Side-chain swaps in a minibinder against a Chitinophaga ECF sigma factor

The target was an RNA polymerase sigma-70 factor of the ECF subfamily, from Chitinophaga.

Target sequence: MSVTTTYDEASVLQQIAAGDESAFSAFFHHWQPYLATHIYRITESAHLAEEVVQDVFMKIWMTRETLSSVTYIKAYLLTLSRNEALNALKSMMRRLSHEATTENLPPFEAEEPEQHRAFQLTLIDEAIDQLPARQKEVFLLHRHQRLTYAEIAEKLNIGKESVKTHLQLATKAITSHVKGRITVLILLLELQDKNFF

Starting minibinder: SKERKKAIKATLDEKADLLELVILIEMAEQISIIKEAGGDTEEKAKAEAALAELKETQKINKNVQRKYGNDPKMYLKFLKQMFTILNQ

Backbone model:
Amino acid sequence: MSVTTTYDEASVLQQIAAGDESAFSAFFHHWQPYLATHIYRITESAHLAEEVVQDVFMKIWMTRETLSSVTYIKAYLLTLSRNEALNALKSMMRRLSHEATTENLPPFEAEEPEQHRAFQLTLIDEAIDQLPARQKEVFLLHRHQRLTYAEIAEKLNIGKESVKTHLQLATKAITSHVKGRITVLILLLELQDKNFF
Amino acid sequence: SKERKKAIKATLDEKADLLELVILIEMAEQISIIKEAGGDTEEKAKAEAALAELKETQKINKNVQRKYGNDPKMYLKFLKQMFTILNQ
């Protein structure tokens, strides 16, 4: 019983879950052609298909810690791809309907800033939800309720230095979550840039 | 394809916006450290220096987005350089 060194799905999934970018690249190369073909059949647009492929792999990376618990990866990928393709198609159809009513305004400009703000808020909420309980509590008291370090220390009956430590760890965890998305965006563009760069 | 070029720009703009978000989050932490430092002049000075670096990084990020936003090769090159700096 031997396993080839080119692609071992079980090992690759565990490595991705641990944050291994090289394993993610191998996973992308293995699945991207198959998923792209499937997504293109749904969207009938190369542009939308490229967006959906990027969104699918972005979501996989951002939720990578759960990959080790996925039993049937192909079914998971196809379900995610179909849902993302249908959502992309719905969004495009909404934009086209808007263009028909406002011929002089590009819908892309009107929607882009709003979508960026909503996505950024979702990303931050995900990061906050992943914080350990005490870090999350201290972070929300400081940033949302605007309590000082001393007020938080008194409220939680902990030392002021402990409050500072929790906030620093929370900030690092949140920025690491956001940096993870930047990493995947760069990787995906580099993997697909032969046609653009 | 023309739709492909729009998708690439939208992706690069998202990366620039996420870089800005990281910078803002780190700036907010340094501002909190400065406000809460009390008499610890060394801690305050370190946070003020870090904040100044973040403000300069923010200016660079905004200028490159403005100057190279329609040049995908240069835009991507800048975003990679900025990301490397923020990870140091």

All structures and binding changes here were computed, and none was checked by experiment.

1. P72I replaced a proline in binder helix 3 that rested against target Phe197. The calculation strongly disfavored it relative to the starting design, the first baseline. The variant could not be placed reliably on the target, leaving no new contacts to interpret. Proline may have set a local backbone shape that isoleucine could not hold.

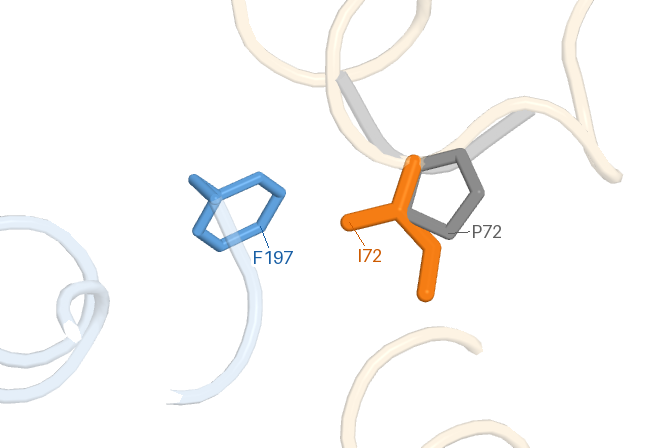
P72I beside target Phe197, overlaid on the earlier design's pose, with the old side chain gray, the new one orange and the target blue. Each close-up shows one of several predicted models, with close polar atoms joined by dashes; only those that persist from model to model count as bonds in the text.

2. L18W enlarged a helix 1 leucine that sat among target Phe119, Val178, Arg181 and Ile182. The result was a large predicted loss. No dependable binding arrangement emerged, but an indole ring was plausibly too bulky for such a closely surrounded site.

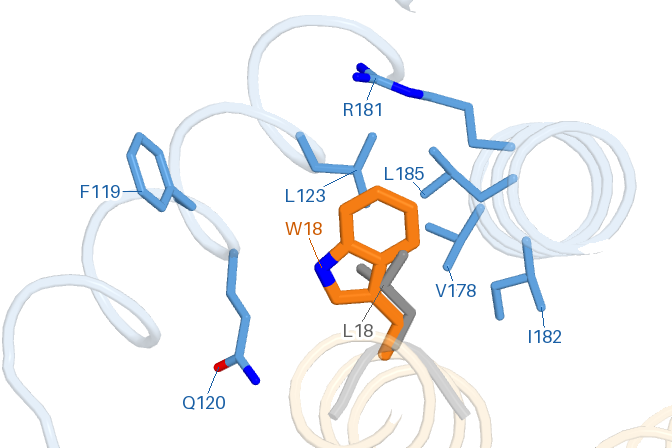
L18W among target residues including Phe119, Val178, Arg181 and Ile182.

3. K15I swapped out a helix 1 lysine lying against target Leu185 and Ile186. This variant far outperformed the start in silico and became the baseline. Ile15 kept the same partners, while in binder helix 2, Glu53 gained a salt bridge to target Lys90 and Ile60 met target Met93 and Arg94. The hydrophobic patch probably suited a nonpolar side chain better than a charged one, which is costly to shield from water.

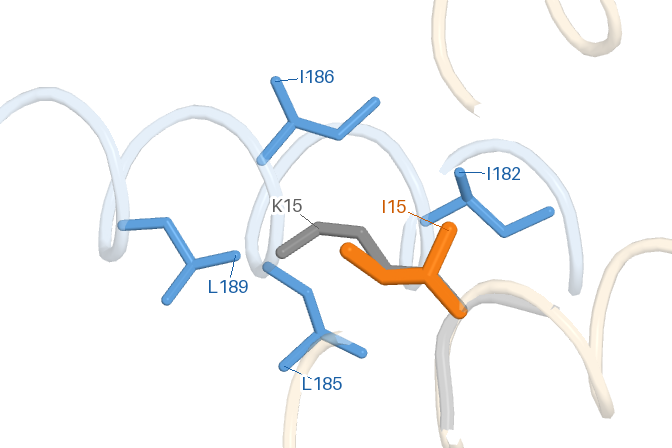
K15I with target Ile182, Leu185, Ile186 and Leu189, the earlier binder overlaid on the variant's pose.

4. E43D shortened a helix 2 glutamate that formed a salt bridge with target Lys164. Predicted binding was essentially unchanged, and the baseline stayed. Asp43 preserved the bridge but lay near the like charge of target Glu161. Elsewhere, binder Ile33 and Tyr75 picked up target Lys164 and Phe108, respectively, while binder Glu26 lost its bridge to target Lys179. These changes may have offset one another.

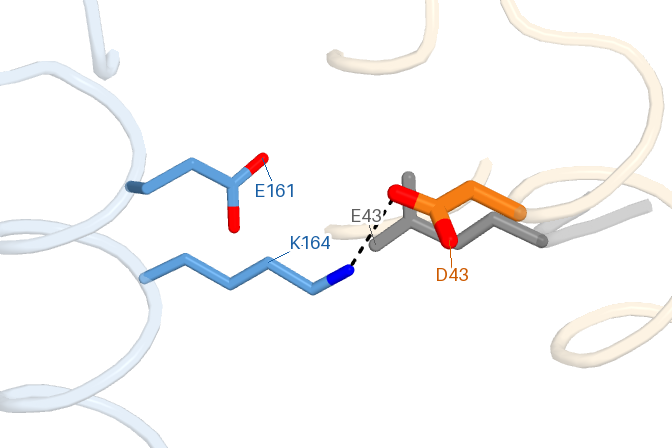
E43D with target Glu161 and Lys164.

5. K73A trimmed a helix 3 lysine that touched target Phe197. The calculation had no real preference, so the swap was not kept. Alanine still reached Phe197, although binder Val22 lost contact with target Thr175. The lysine's length and charge apparently contributed little here.

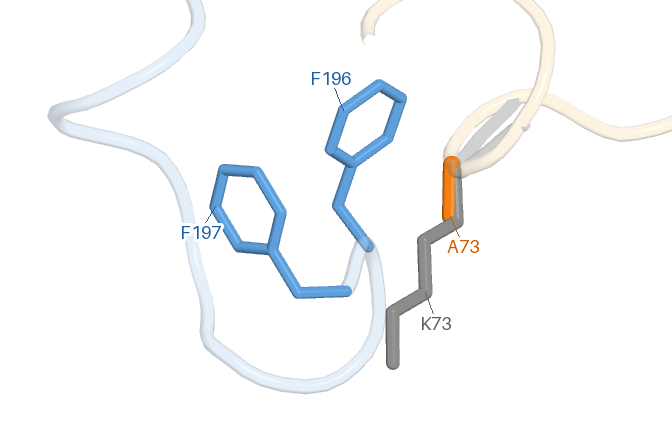
K73A beside target Phe196 and Phe197.

6. K73M gave the same Phe197-facing binder position an uncharged chain of similar size to lysine. It performed on a par with the baseline in silico, and lysine remained. Met73 held the Phe197 contact, and binder Gln88 gained a hydrogen bond to target Lys90. Making a lysine hydrophobic did not pay here as it had at position 15, perhaps because this one could keep its charge in water.

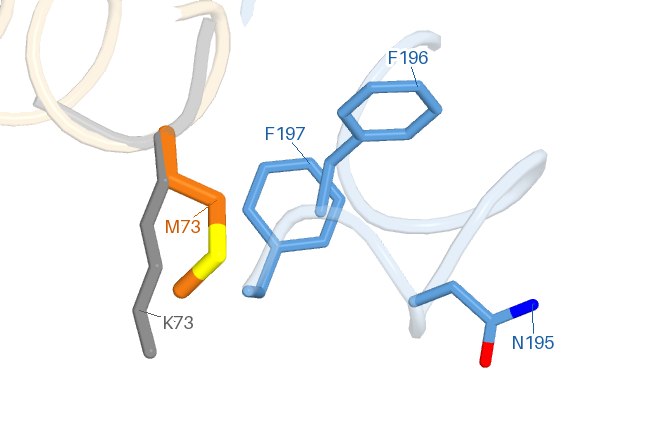
K73M beside target Asn195, Phe196 and Phe197.

7. I85L changed the branching of a helix 3 side chain that contacted target Leu89 and Lys90. The swap was expected to enhance affinity and joined K15I in the baseline. Leu85 retained only Leu89. Binder Lys80 gained packing against target Glu44, while binder Ile60 and Lys67 lost their respective contacts with target Arg94 and Ala100. The contacts offered no clear explanation, but removing a beta-branched residue may have helped the end of the helix settle.

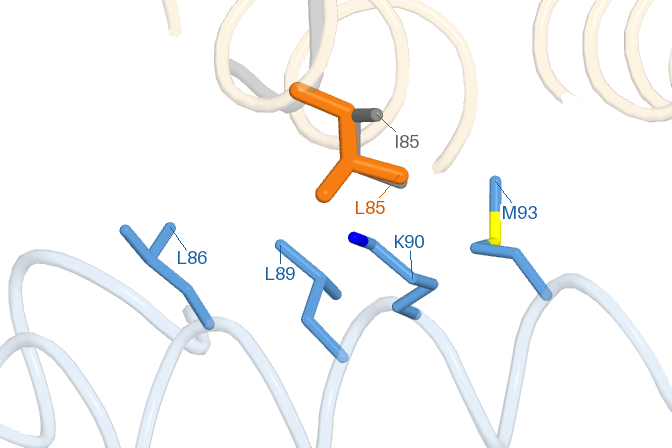
I85L with target Leu86, Leu89, Lys90 and Met93.

8. K73W put a large aromatic ring in place of the binder lysine next to target Phe197. It underperformed the new baseline in silico. Trp73 still touched Phe197, binder Glu53 and Ile60 both engaged target Arg94, and packing against target Glu44 passed from binder Lys80 to Gln81. Since alanine and methionine had been tolerated, excess bulk was a reasonable suspect, though the contacts did not establish it.

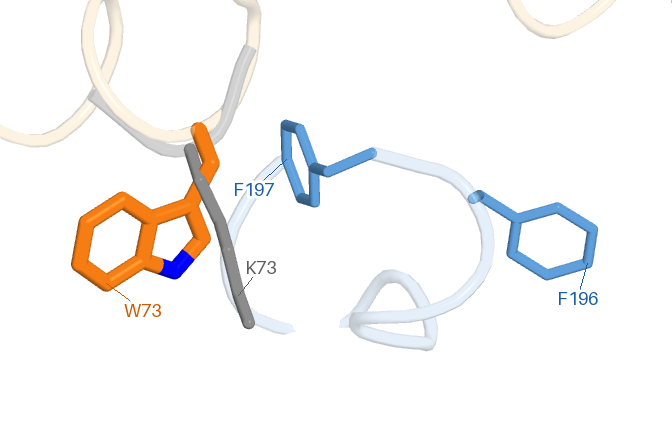
K73W beside target Phe196 and Phe197.

9. N87S shortened a residue at the end of helix 3 that hydrogen-bonded to target Lys179. There was no appreciable predicted gain or loss, and asparagine stayed. Serine only grazed Lys179, suggesting that the original bond was worth little, as is common where water can compete.

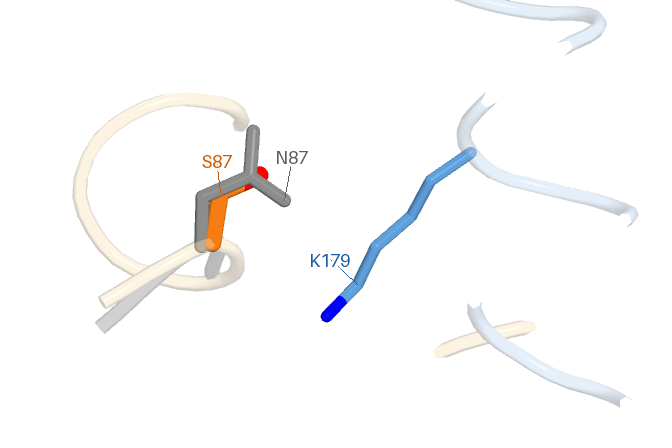
N87S with target Lys179.

10. L18V shrank the helix 1 leucine, which in this baseline contacted target Val178, Arg181 and Ile182. The swap was predicted to destabilize the complex. Valine kept those neighbors and added target Phe119 and Leu123. However, binder Leu21 shifted from target Ile124 to Leu123, and binder Val22 and Glu29 lost target Thr175 and Gln168, respectively. Together with L18W, this suggested that leucine's size and shape helped seat the helix, and that extra neighbors did not guarantee a better fit.

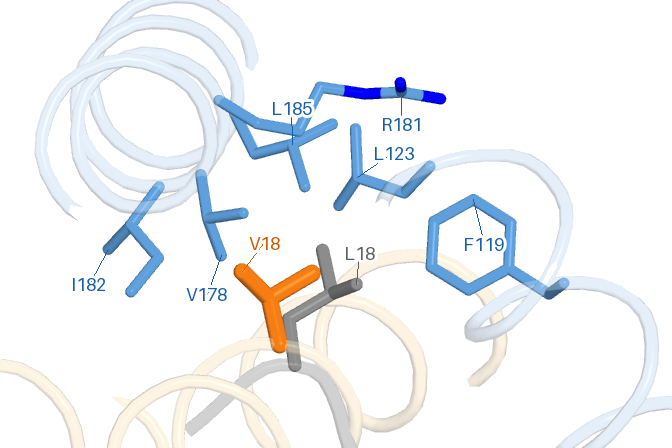
L18V among target Phe119, Leu123, Val178, Arg181, Ile182 and Leu185.

11. Q88F replaced the binder's C-terminal glutamine, which leaned on target Leu86. The calculation disfavored it. Phenylalanine touched the same leucine and found no new partner, so the contacts did not explain the result. A hydrophobic ring on a flexible terminus may have remained too exposed.

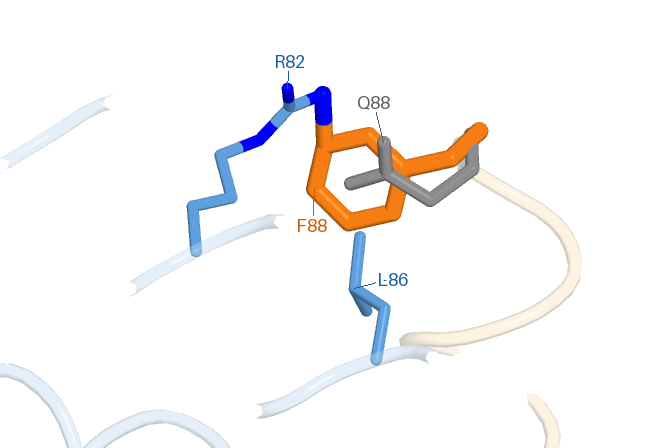
Q88F with target Arg82 and Leu86.

12. I8V made a helix 1 side chain slightly smaller where it met target Leu189 and Phe196. Affinity was expected to stay about level, and isoleucine was retained. Val8 kept both partners and also reached target Phe197, while binder Lys67 regained target Ala100. Either branched hydrophobic residue seemed adequate for this patch.

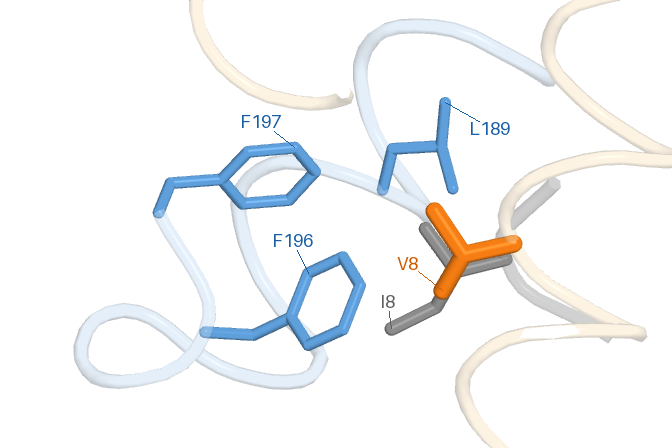
I8V with target Leu189, Phe196 and Phe197.

13. F78I exchanged a helix 3 phenylalanine that lay across target Met93 and Leu96. This was expected to reduce affinity. Isoleucine scarcely reached either residue, although binder Glu56, Ile60 and Asn63 gained packing against target Ser97, Leu96 and Leu105, respectively. The ring's reach and broad face probably covered this surface in a way the shorter side chain could not.

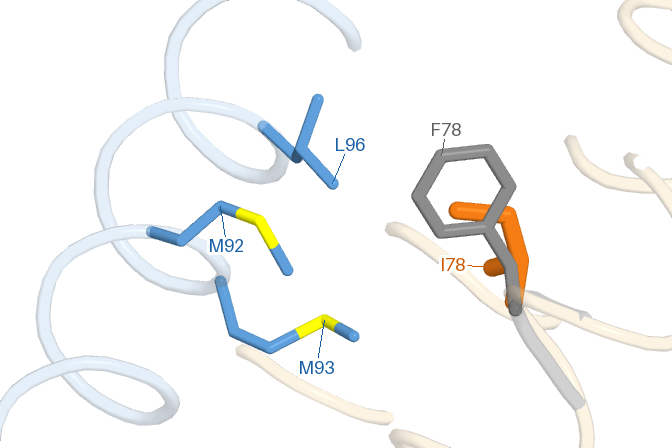
F78I with target Met92, Met93 and Leu96.

14. N63G removed a helix 2 side chain that touched target Ala100. The variant roughly matched the baseline in silico and was not carried forward. Glycine made almost no contact with Ala100; binder Leu76 gained target Ile186, and binder Lys80 lost its packing against target Glu44. The asparagine appeared to matter little.

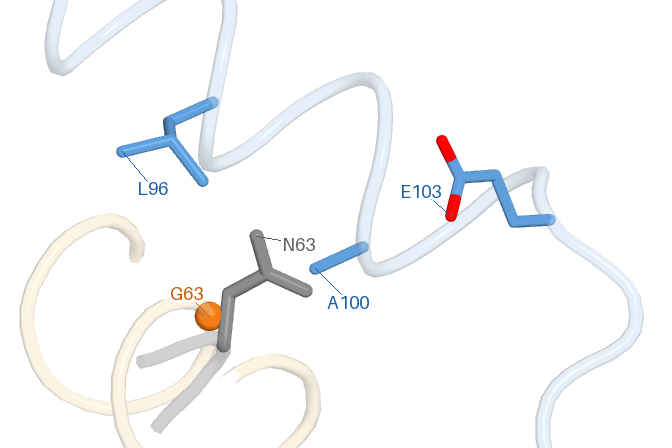
N63G with target Leu96, Ala100 and Glu103.

15. L86Y altered a binder helix 3 residue whose backbone hydrogen-bonded to target Lys179. A predicted loss followed. The backbone bond survived, and binder Lys9 and Asp13 gained contacts around target Ala110 and Glu111. However, binder Glu26 lost its salt bridge to Lys179, and binder Arg66 left target Phe108. With no direct target contact from the tyrosine side chain, the effect was probably indirect, perhaps through packing between the binder's helices.

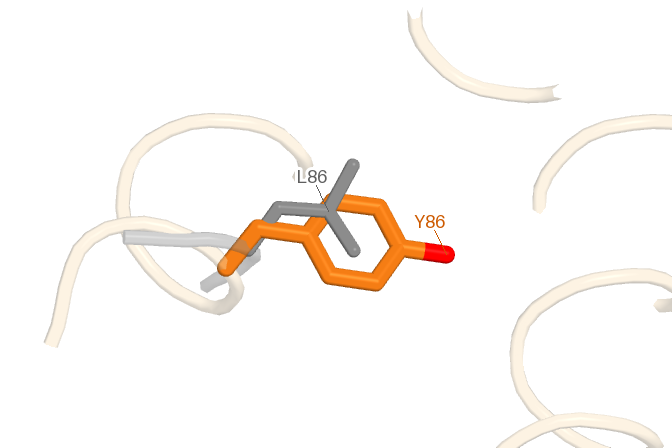
L86Y on the binder, with no target residue near enough to be drawn.

16. L85Y placed tyrosine at the helix 3 position where leucine touched target Leu89. The calculation rated the two about equally, and leucine stayed. Tyr85 had no consistent target contact. Binder Arg4 gained a hydrogen bond to the backbone of target Gln192, while helix 2 lost contacts with target Glu99, Ala100 and Phe108. This tolerance suggested that I85L had helped more by removing isoleucine than through any specific leucine contact.

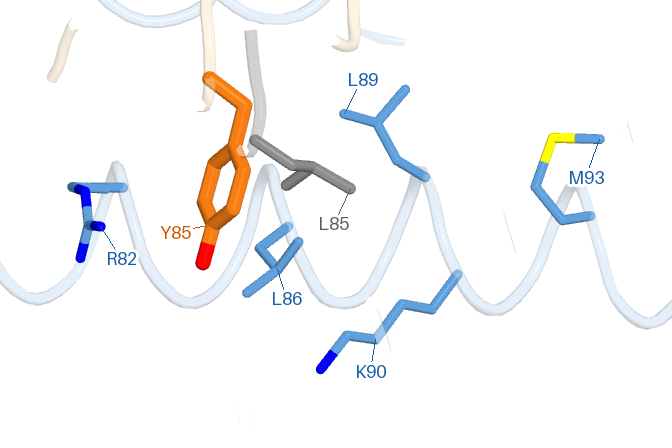
L85Y with target Arg82, Leu86, Leu89, Lys90 and Met93.

The best design overall was K15I+I85L, which far outperformed the start in silico and had a confidently modelled interface.

Final sequence: SKERKKAIKATLDEIADLLELVILIEMAEQISIIKEAGGDTEEKAKAEAALAELKETQKINKNVQRKYGNDPKMYLKFLKQMFTLLNQ

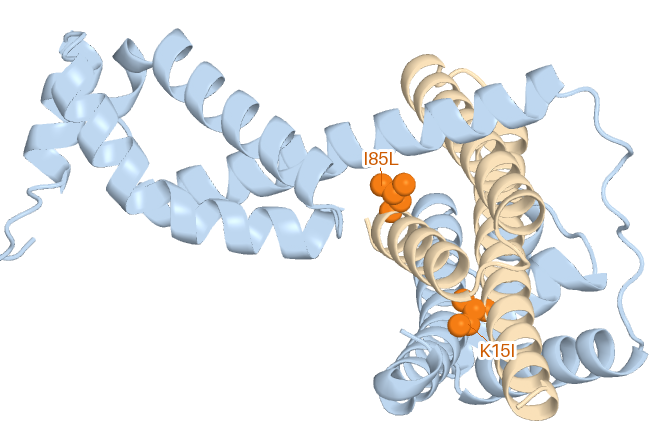
The whole final complex, with the target pale blue, the binder pale orange and the K15I+I85L side chains as orange spheres.

The predictions favored a hydrophobic face on binder helix 1 against the target stretch from Val178 to Leu189. Its most telling positions were 15, where isoleucine was much preferred to lysine, and 18, where leucine was preferred to both valine and tryptophan. Position 8 accepted isoleucine or valine. Binder Glu14, Glu26, Glu43 and Glu53 added modelled salt bridges to target Arg181, Lys179, Lys164 and Lys90, respectively, although no swap removed those charges to test their worth.

On binder helix 3, the predictions favored proline at 72, phenylalanine at 78 against target Met93 and Leu96, and leucine or tyrosine over isoleucine at 85. Binder positions 43, 63, 73 and 87 tolerated smaller residues. The main thing to avoid, by these calculations, was added aromatic bulk in the form of tryptophan at 18 or 73, tyrosine at 86 or phenylalanine at 88.